Designing a minibinder against the sulfur carrier protein ThiS

A binder must strip water from the surface it covers, which is favorable for hydrocarbon but costly for any polar group left without a partner. This site on ThiS from Buchnera aphidicola presents both, with aromatic and aliphatic side chains lying among asparagines, charged residues and loop backbone. The structures and binding effects described here are all computed, not measured.

Target sequence: MKITVNEKEQFIESSSSLLKLIKKFPIYSKNSAVSINNNIIPKETWEKHILKKGDKVIFFHIIAGG

Starting binder, a helical protein of 88 residues: SESSENAAEAFDNAYGFEAFWAVVIKPLKEKGDNTKYIVKAFIDLFEDASKEYLEYYLEELEELKEENPEYKDVIEEMKKELKKLISR

At the start, binder helices 1 and 2 meet around the target's Phe60 and the residues that follow it, and helix 3 reaches the target's Ala64. Each variant carries replacements in the binder and is compared with the template, the best design up to that point.

1. Tyr15→Glu + Phe20→Met + Lys31→Met. Tyr15 lies against the target's Asn6, Ile58 and Phe60 and hydrogen-bonds to its Glu7, Phe20 also meets Phe60, and Lys31 grazes target Asn38. Adding these replacements should make binding weaker, and the template stands. The variant cannot be placed reliably on the target. Losing aromatic rings and putting a carboxylate near target Glu7 are both plausible causes.

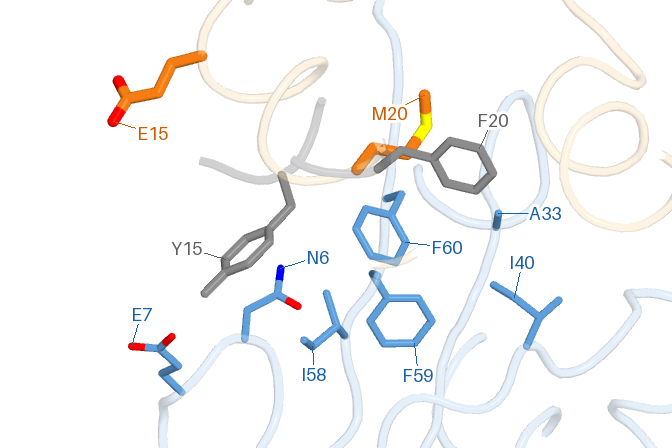
Tyr15→Glu + Phe20→Met laid onto the template's pose near target Asn6, Glu7, Ile58 and Phe60, with old side chains gray, new ones orange and target residues blue. Each close-up shows one of several predicted models, with close polar atoms joined by dashes; the discussion ignores those that don't recur across predictions.

2. Val23→Thr + Leu45→Met. Val23 in helix 1 touches target Phe60, while Leu45 in helix 2 rests among the target's Ser32, Ala33, Phe60, His61 and Ile62. The pair likely favors complex formation, and this variant becomes the template. Thr23 only brushes Phe60, and Met45 trades His61 for target Asn31, whose backbone now bonds to the binder's Glu47 and Asp48. A flexible methionine may fit this patch better, although either replacement could be responsible.

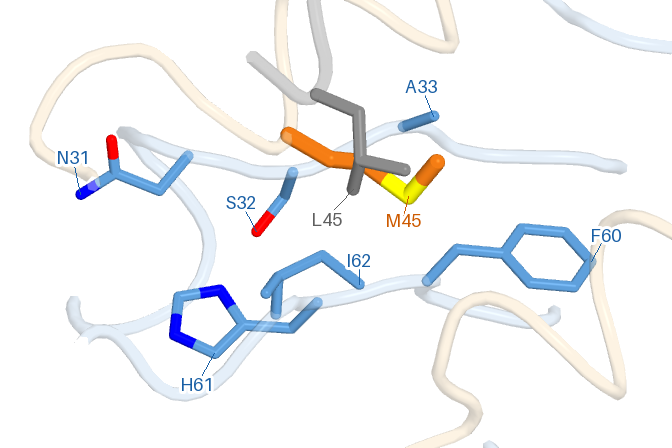
Leu45→Met among target Asn31, Ser32, Ala33, Phe60, His61 and Ile62.

3. Gly16→Leu + Glu47→Pro. Gly16 skims the target from Phe60 to Ile62, and Glu47 bonds to target Asn31 and forms a salt bridge with target Lys43. The predicted effect on binding is strongly negative, so neither is kept. No dependable pose emerges. Proline removes both a charge and a backbone NH from helix 2, while leucine may crowd the interface.

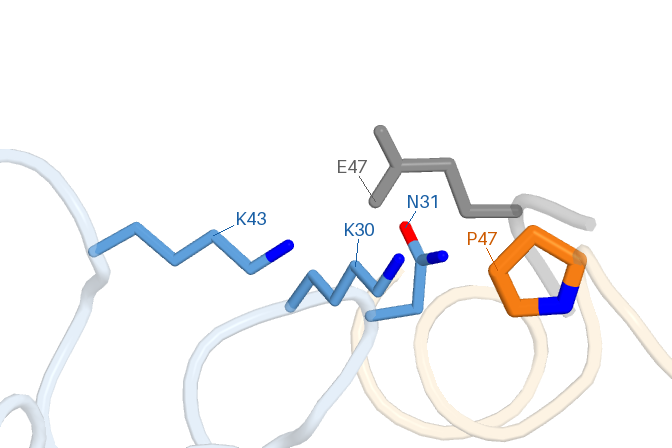
Glu47→Pro beside target Lys30, Asn31 and Lys43.

4. Glu9→Lys + Tyr15→Gln + Tyr53→Met. Glu9 has no consistent partner, Tyr15 spans the target's Asn6, Glu7, Ile58 and Phe60, and Tyr53 lies on target Ala64 and Gly65. The binder's modelled hold is looser, and the template is retained. The pose shifts: Lys9 stays free, Gln15 loses Asn6 and Glu7, and Met53 covers the target from Ile62 to Ala64. The loss cannot be assigned to any one replacement.

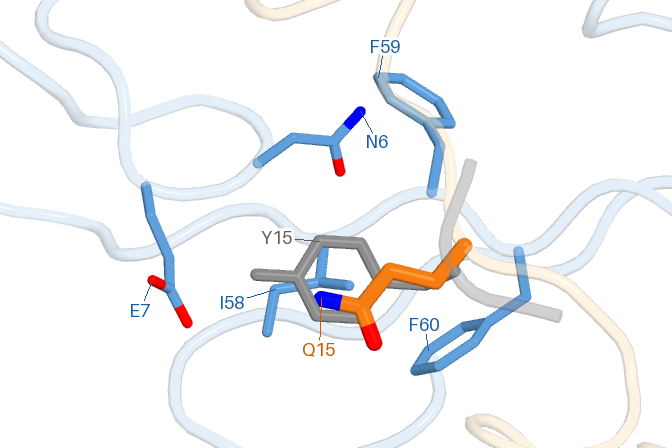
Tyr15→Gln near target Asn6, Glu7, Ile58 and Phe60.

5. Tyr15→Met. Here the same tyrosine, with its hydrogen bond to target Glu7, is replaced alone. Introducing methionine should make binding weaker, so tyrosine stays. Met15 keeps the target's Asn6 and Phe60 and a backbone bond to its His61, but loses Glu7 and Ile58. Hydrophobicity alone seems an inadequate substitute for a broad ring tipped with a hydroxyl.

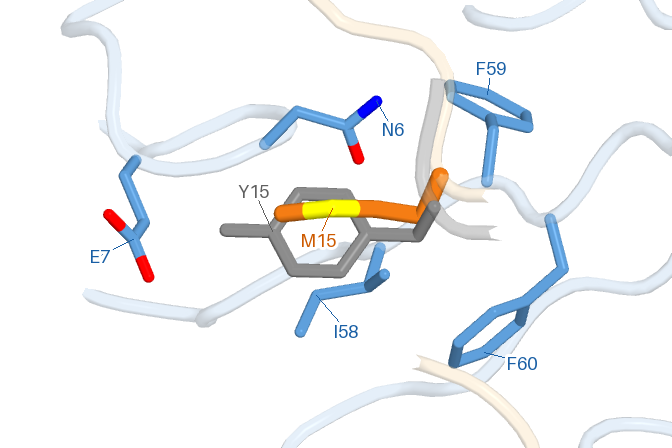
Tyr15→Met near target Asn6, Glu7, Ile58 and Phe60.

6. Asp48→Ala. Asp48, in the loop after helix 2, hydrogen-bonds to target Asn31. The replacement likely leaves complex formation essentially unaffected and is not adopted. Ala48 hardly reaches Asn31, while the binder's Asp44 gains a bond to the backbone of target Lys43. The lost bonds may be offset, or worth little more than bonds to water.

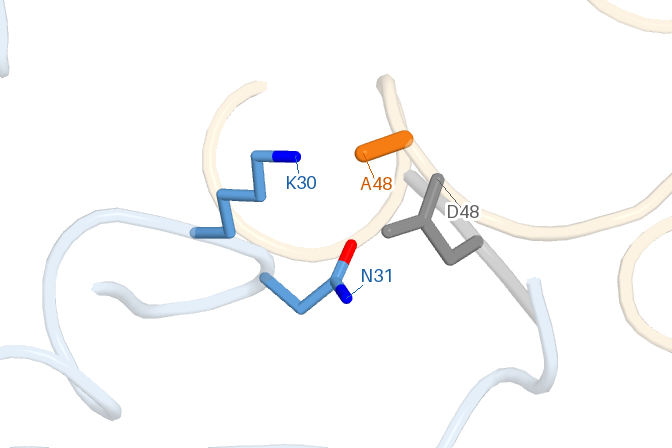
Asp48→Ala beside target Lys30 and Asn31.

7. Ser50→Asn + Tyr57→Arg. Loop residue Ser50 grazes the target's Ala64 and Gly65, and Tyr57 in helix 3 leans on target Ile62. The computed effect on binding is neutral, leaving the template unchanged. Asn50 bonds to the Gly65 backbone and binder Asp48 pairs with target Lys30, but Arg57 scarcely meets Ile62. Polar gains may balance lost packing.

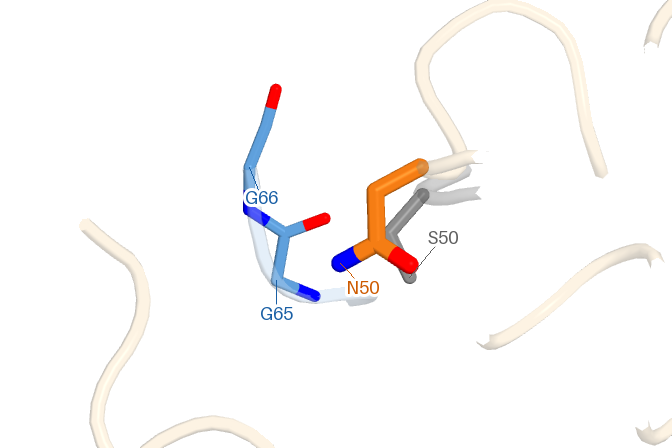
Ser50→Asn beside target Gly65 and Gly66.

8. Met45→Asn. Met45 sits against the target's Asn31, Ser32, Ala33, Phe60 and Ile62. The predicted hold on the target is much looser, and methionine remains. The complex has no reliable pose. A short polar amide probably cannot cover this largely nonpolar patch or repay the cost of shedding its water.

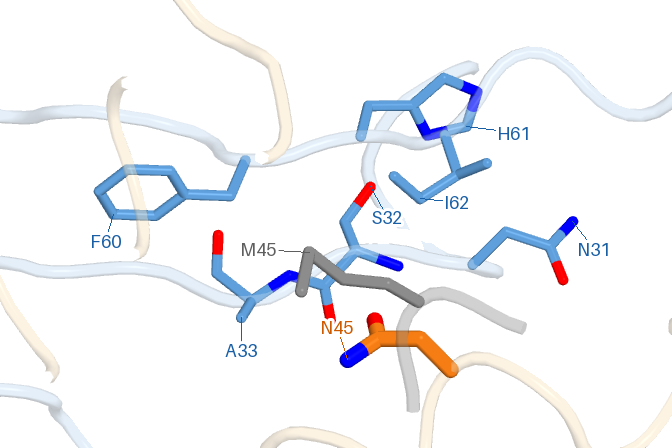
Met45→Asn laid onto the template's pose among target Ser32, Ala33, Phe60 and Ile62.

9. Pro27→Gln. Pro27 lies within helix 1 and makes no lasting contact with the target. Adding glutamine should make binding tighter, and it enters the template. Gln27 rests on target Asn39 and hydrogen-bonds to the backbone of target Ile40, and the binder's Phe20 and Thr23 now reach Ile40 too. Beyond supplying an amide, removing proline may let the helix settle against this loop.

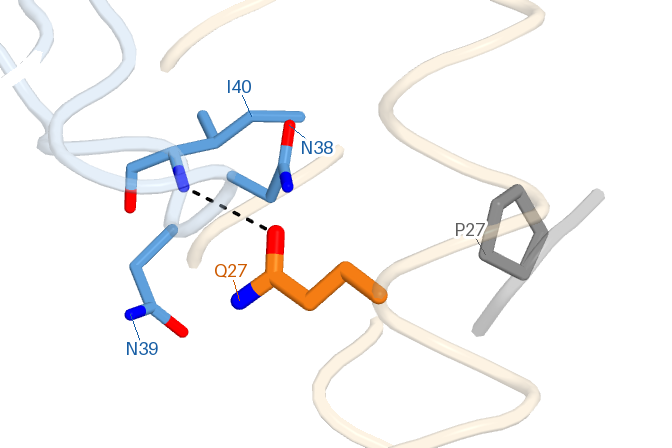
Pro27→Gln beside target Asn38, Asn39 and Ile40, with the old binder laid onto the new pose.

10. Tyr37→Asn. Tyr37 in helix 2 lies against target Pro42. The replacement likely favors complex formation and is carried forward. Asn37 touches the same proline, so the contacts leave the gain unexplained.

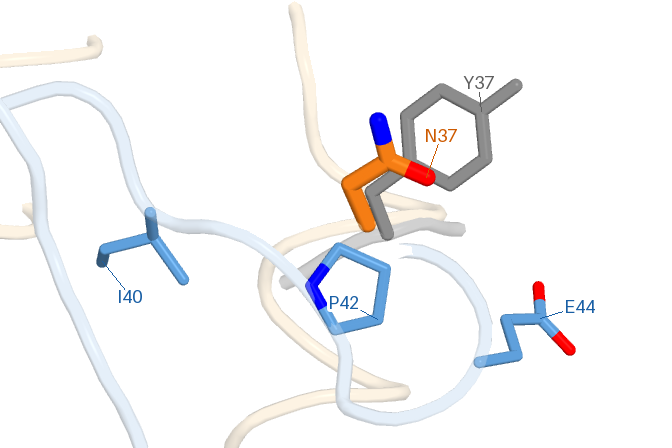
Tyr37→Asn near target Ile40, Pro42 and Glu44.

11. Tyr53→Phe. Tyr53 now covers the target's Ile62, Ile63 and Ala64 and bonds to the Ile63 backbone. The predicted effect on binding is neutral, and the template keeps tyrosine. Phe53 has no persistent target contact, which suggests that this part of helix 3 contributes little.

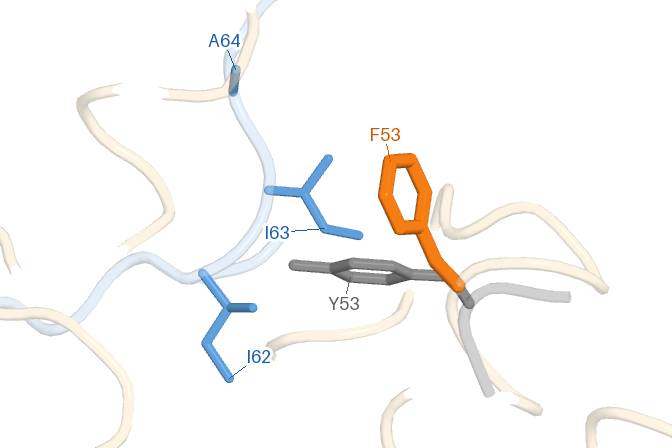
Tyr53→Phe near target Ile62, Ile63 and Ala64.

12. Phe11→Glu + Tyr15→Thr + Thr23→Ile. Phe11 meets the target's Ile27 and Tyr28, Tyr15 its Asn6 and Ile58, and Thr23 its Asn38, Ile40 and Phe60. The expected hold is looser, and all three are set aside. Glu11 has no regular partner, Thr15 retains only the backbone bond to target His61, and Ile23 keeps threonine's neighbors. Lost aromatic packing is the likeliest explanation.

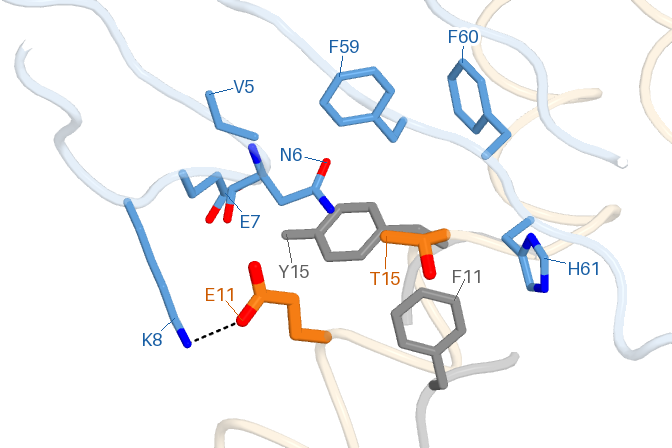
Phe11→Glu + Tyr15→Thr near target Asn6, Glu7, Phe60 and His61.

13. Met45→Leu. Met45 still contacts the target's Asn31, Ser32, Ala33, Phe60 and Ile62. Restoring leucine should make binding no different, and the template is unchanged. Leu45 keeps all these partners except Asn31. Either hydrophobic side chain apparently serves in this setting, so methionine alone cannot be credited with the gain in variant 2.

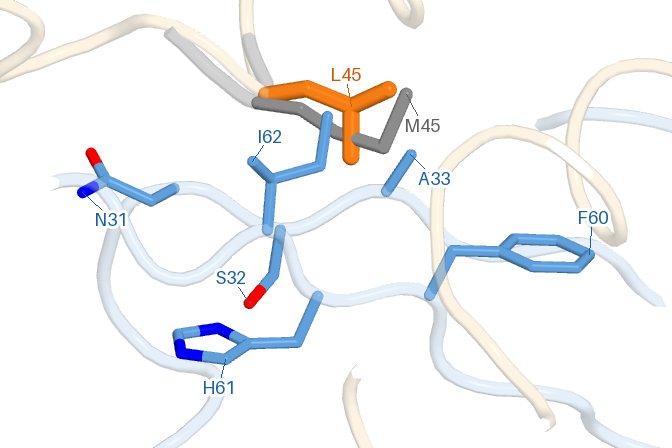
Met45→Leu among target Asn31, Ser32, Ala33, Phe60 and Ile62.

14. Gly16→Thr + Asp44→Asn. Gly16 lightly contacts the target's Phe60 and His61, and Asp44 bonds to the backbone of target Lys43. The pair likely disfavors complex formation, so the template stands. Thr16 gains no real packing, while Asn44 rests on Lys43 and makes backbone bonds with target Asn31 and Ser32. Binder Val24 loses target Ile40, but the contacts offer no clear cause.

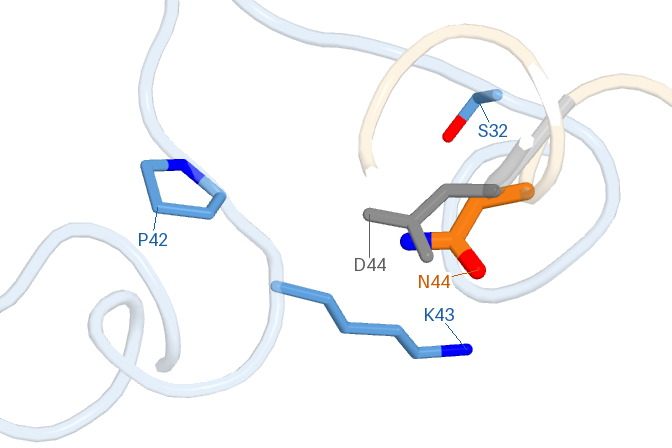
Asp44→Asn near target Ser32, Pro42 and Lys43.

15. Gly16→Thr + Asp44→Asn + Ala49→Leu. The same pair is joined by a replacement at loop residue Ala49, which just reaches target Ala64. The predicted effect on binding is positive, and all three enter the template. Leu49 packs against the target's Ile62 and Ala64, Thr16 now meets its Phe60 and Ile62, and Asn44 bonds to its Asn31 backbone. The binder's Glu9 and Asn13 engage target Ile63, while Tyr15 gives up its contacts. Only Leu49 distinguishes this variant from the previous one, so it accounts for the reversal, perhaps by drawing the interface toward these nonpolar residues. Whether it would help alone is untested.

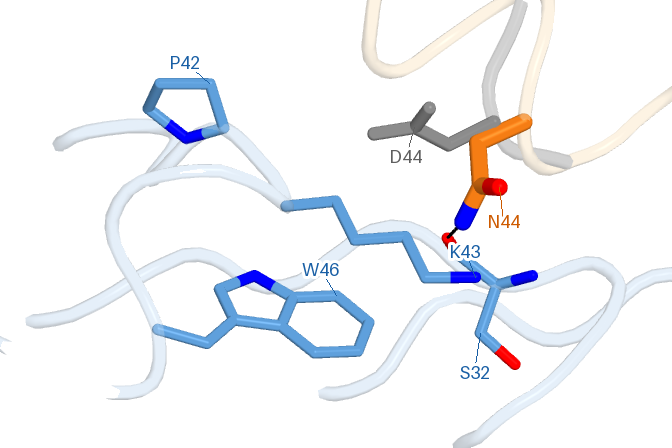
Asp44→Asn near target Ser32, Pro42, Lys43 and Trp46.

16. Glu59→Lys. Glu59 in helix 3 has no regular partner on the target. The modelled hold is neither tighter nor looser, and glutamate stays. Lys59 is equally detached, so the charge reversal is probably too remote to matter.

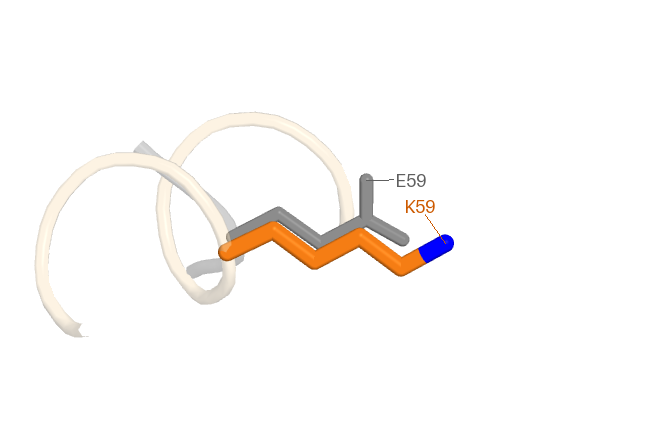
Glu59→Lys, with no target residue near enough to be drawn.

17. Met45→Leu. In the current template, Met45 touches the target's Ser32, Ala33, Phe60 and Ile62. Introducing leucine here should make binding weaker, so methionine is retained. Leu45 keeps those partners and adds target His61, which does not explain the decline. Given the neutral result in variant 13, branched leucine may adapt less readily than methionine to the rearranged interface.

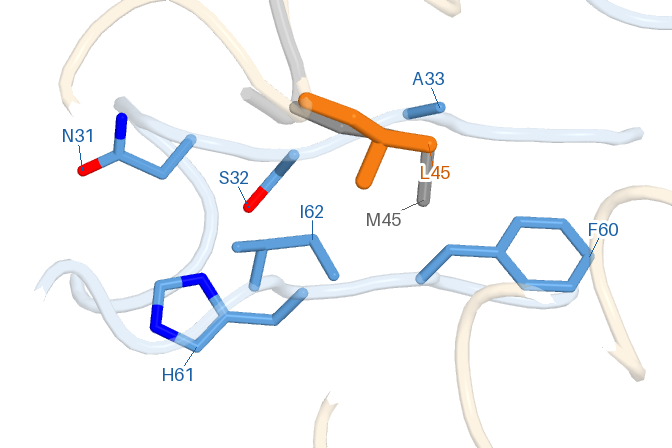
Met45→Leu among target Ser32, Ala33, Phe60, His61 and Ile62.

18. Asn37→Ser. Asn37 touches target Pro42. The replacement likely leaves complex formation unaffected and is not taken up. Ser37 keeps the contact, suggesting that either small polar residue suffices.

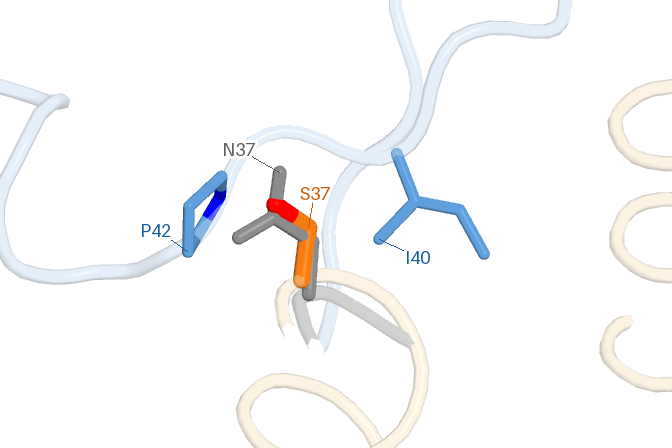
Asn37→Ser near target Ile40 and Pro42.

The best design is variant 15, which ranks far above the start in predicted binding and has a confidently modelled interface. It carries Gly16→Thr + Val23→Thr + Pro27→Gln + Tyr37→Asn + Asp44→Asn + Leu45→Met + Ala49→Leu.

Final binder: SESSENAAEAFDNAYTFEAFWATVIKQLKEKGDNTKNIVKAFINMFEDLSKEYLEYYLEELEELKEENPEYKDVIEEMKKELKKLISR

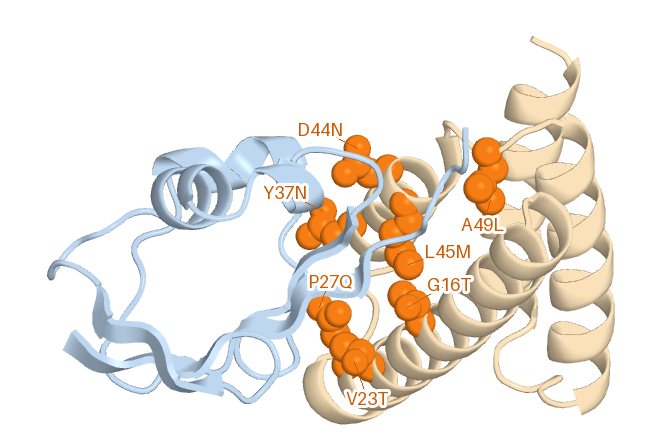
The final complex, with the target pale blue, the binder pale orange and side chains that differ from the start as orange spheres.

The predictions favor a binder that covers the target's Ala33, Ile40, Phe60, Ile62 and Ala64 with nonpolar surface. Binder position 45 needs a hydrophobic side chain, preferably methionine. Leucine at 49 extends that surface in the company of Thr16 and Asn44, and Phe20, Thr23 and Phe46 complete it. At the rim, the predictions favor glutamine at binder position 27 to reach the backbone of target Ile40, and a small polar residue at 37 beside target Pro42. The side chains at binder positions 48, 53 and 59 appear to matter less.

They argue against a short polar residue at binder position 45, proline at 27, and Leu16 combined with Pro47. Replacing the binder's Tyr15 is also disfavored while it touches the target, although it goes untested in the final arrangement, where those contacts are absent.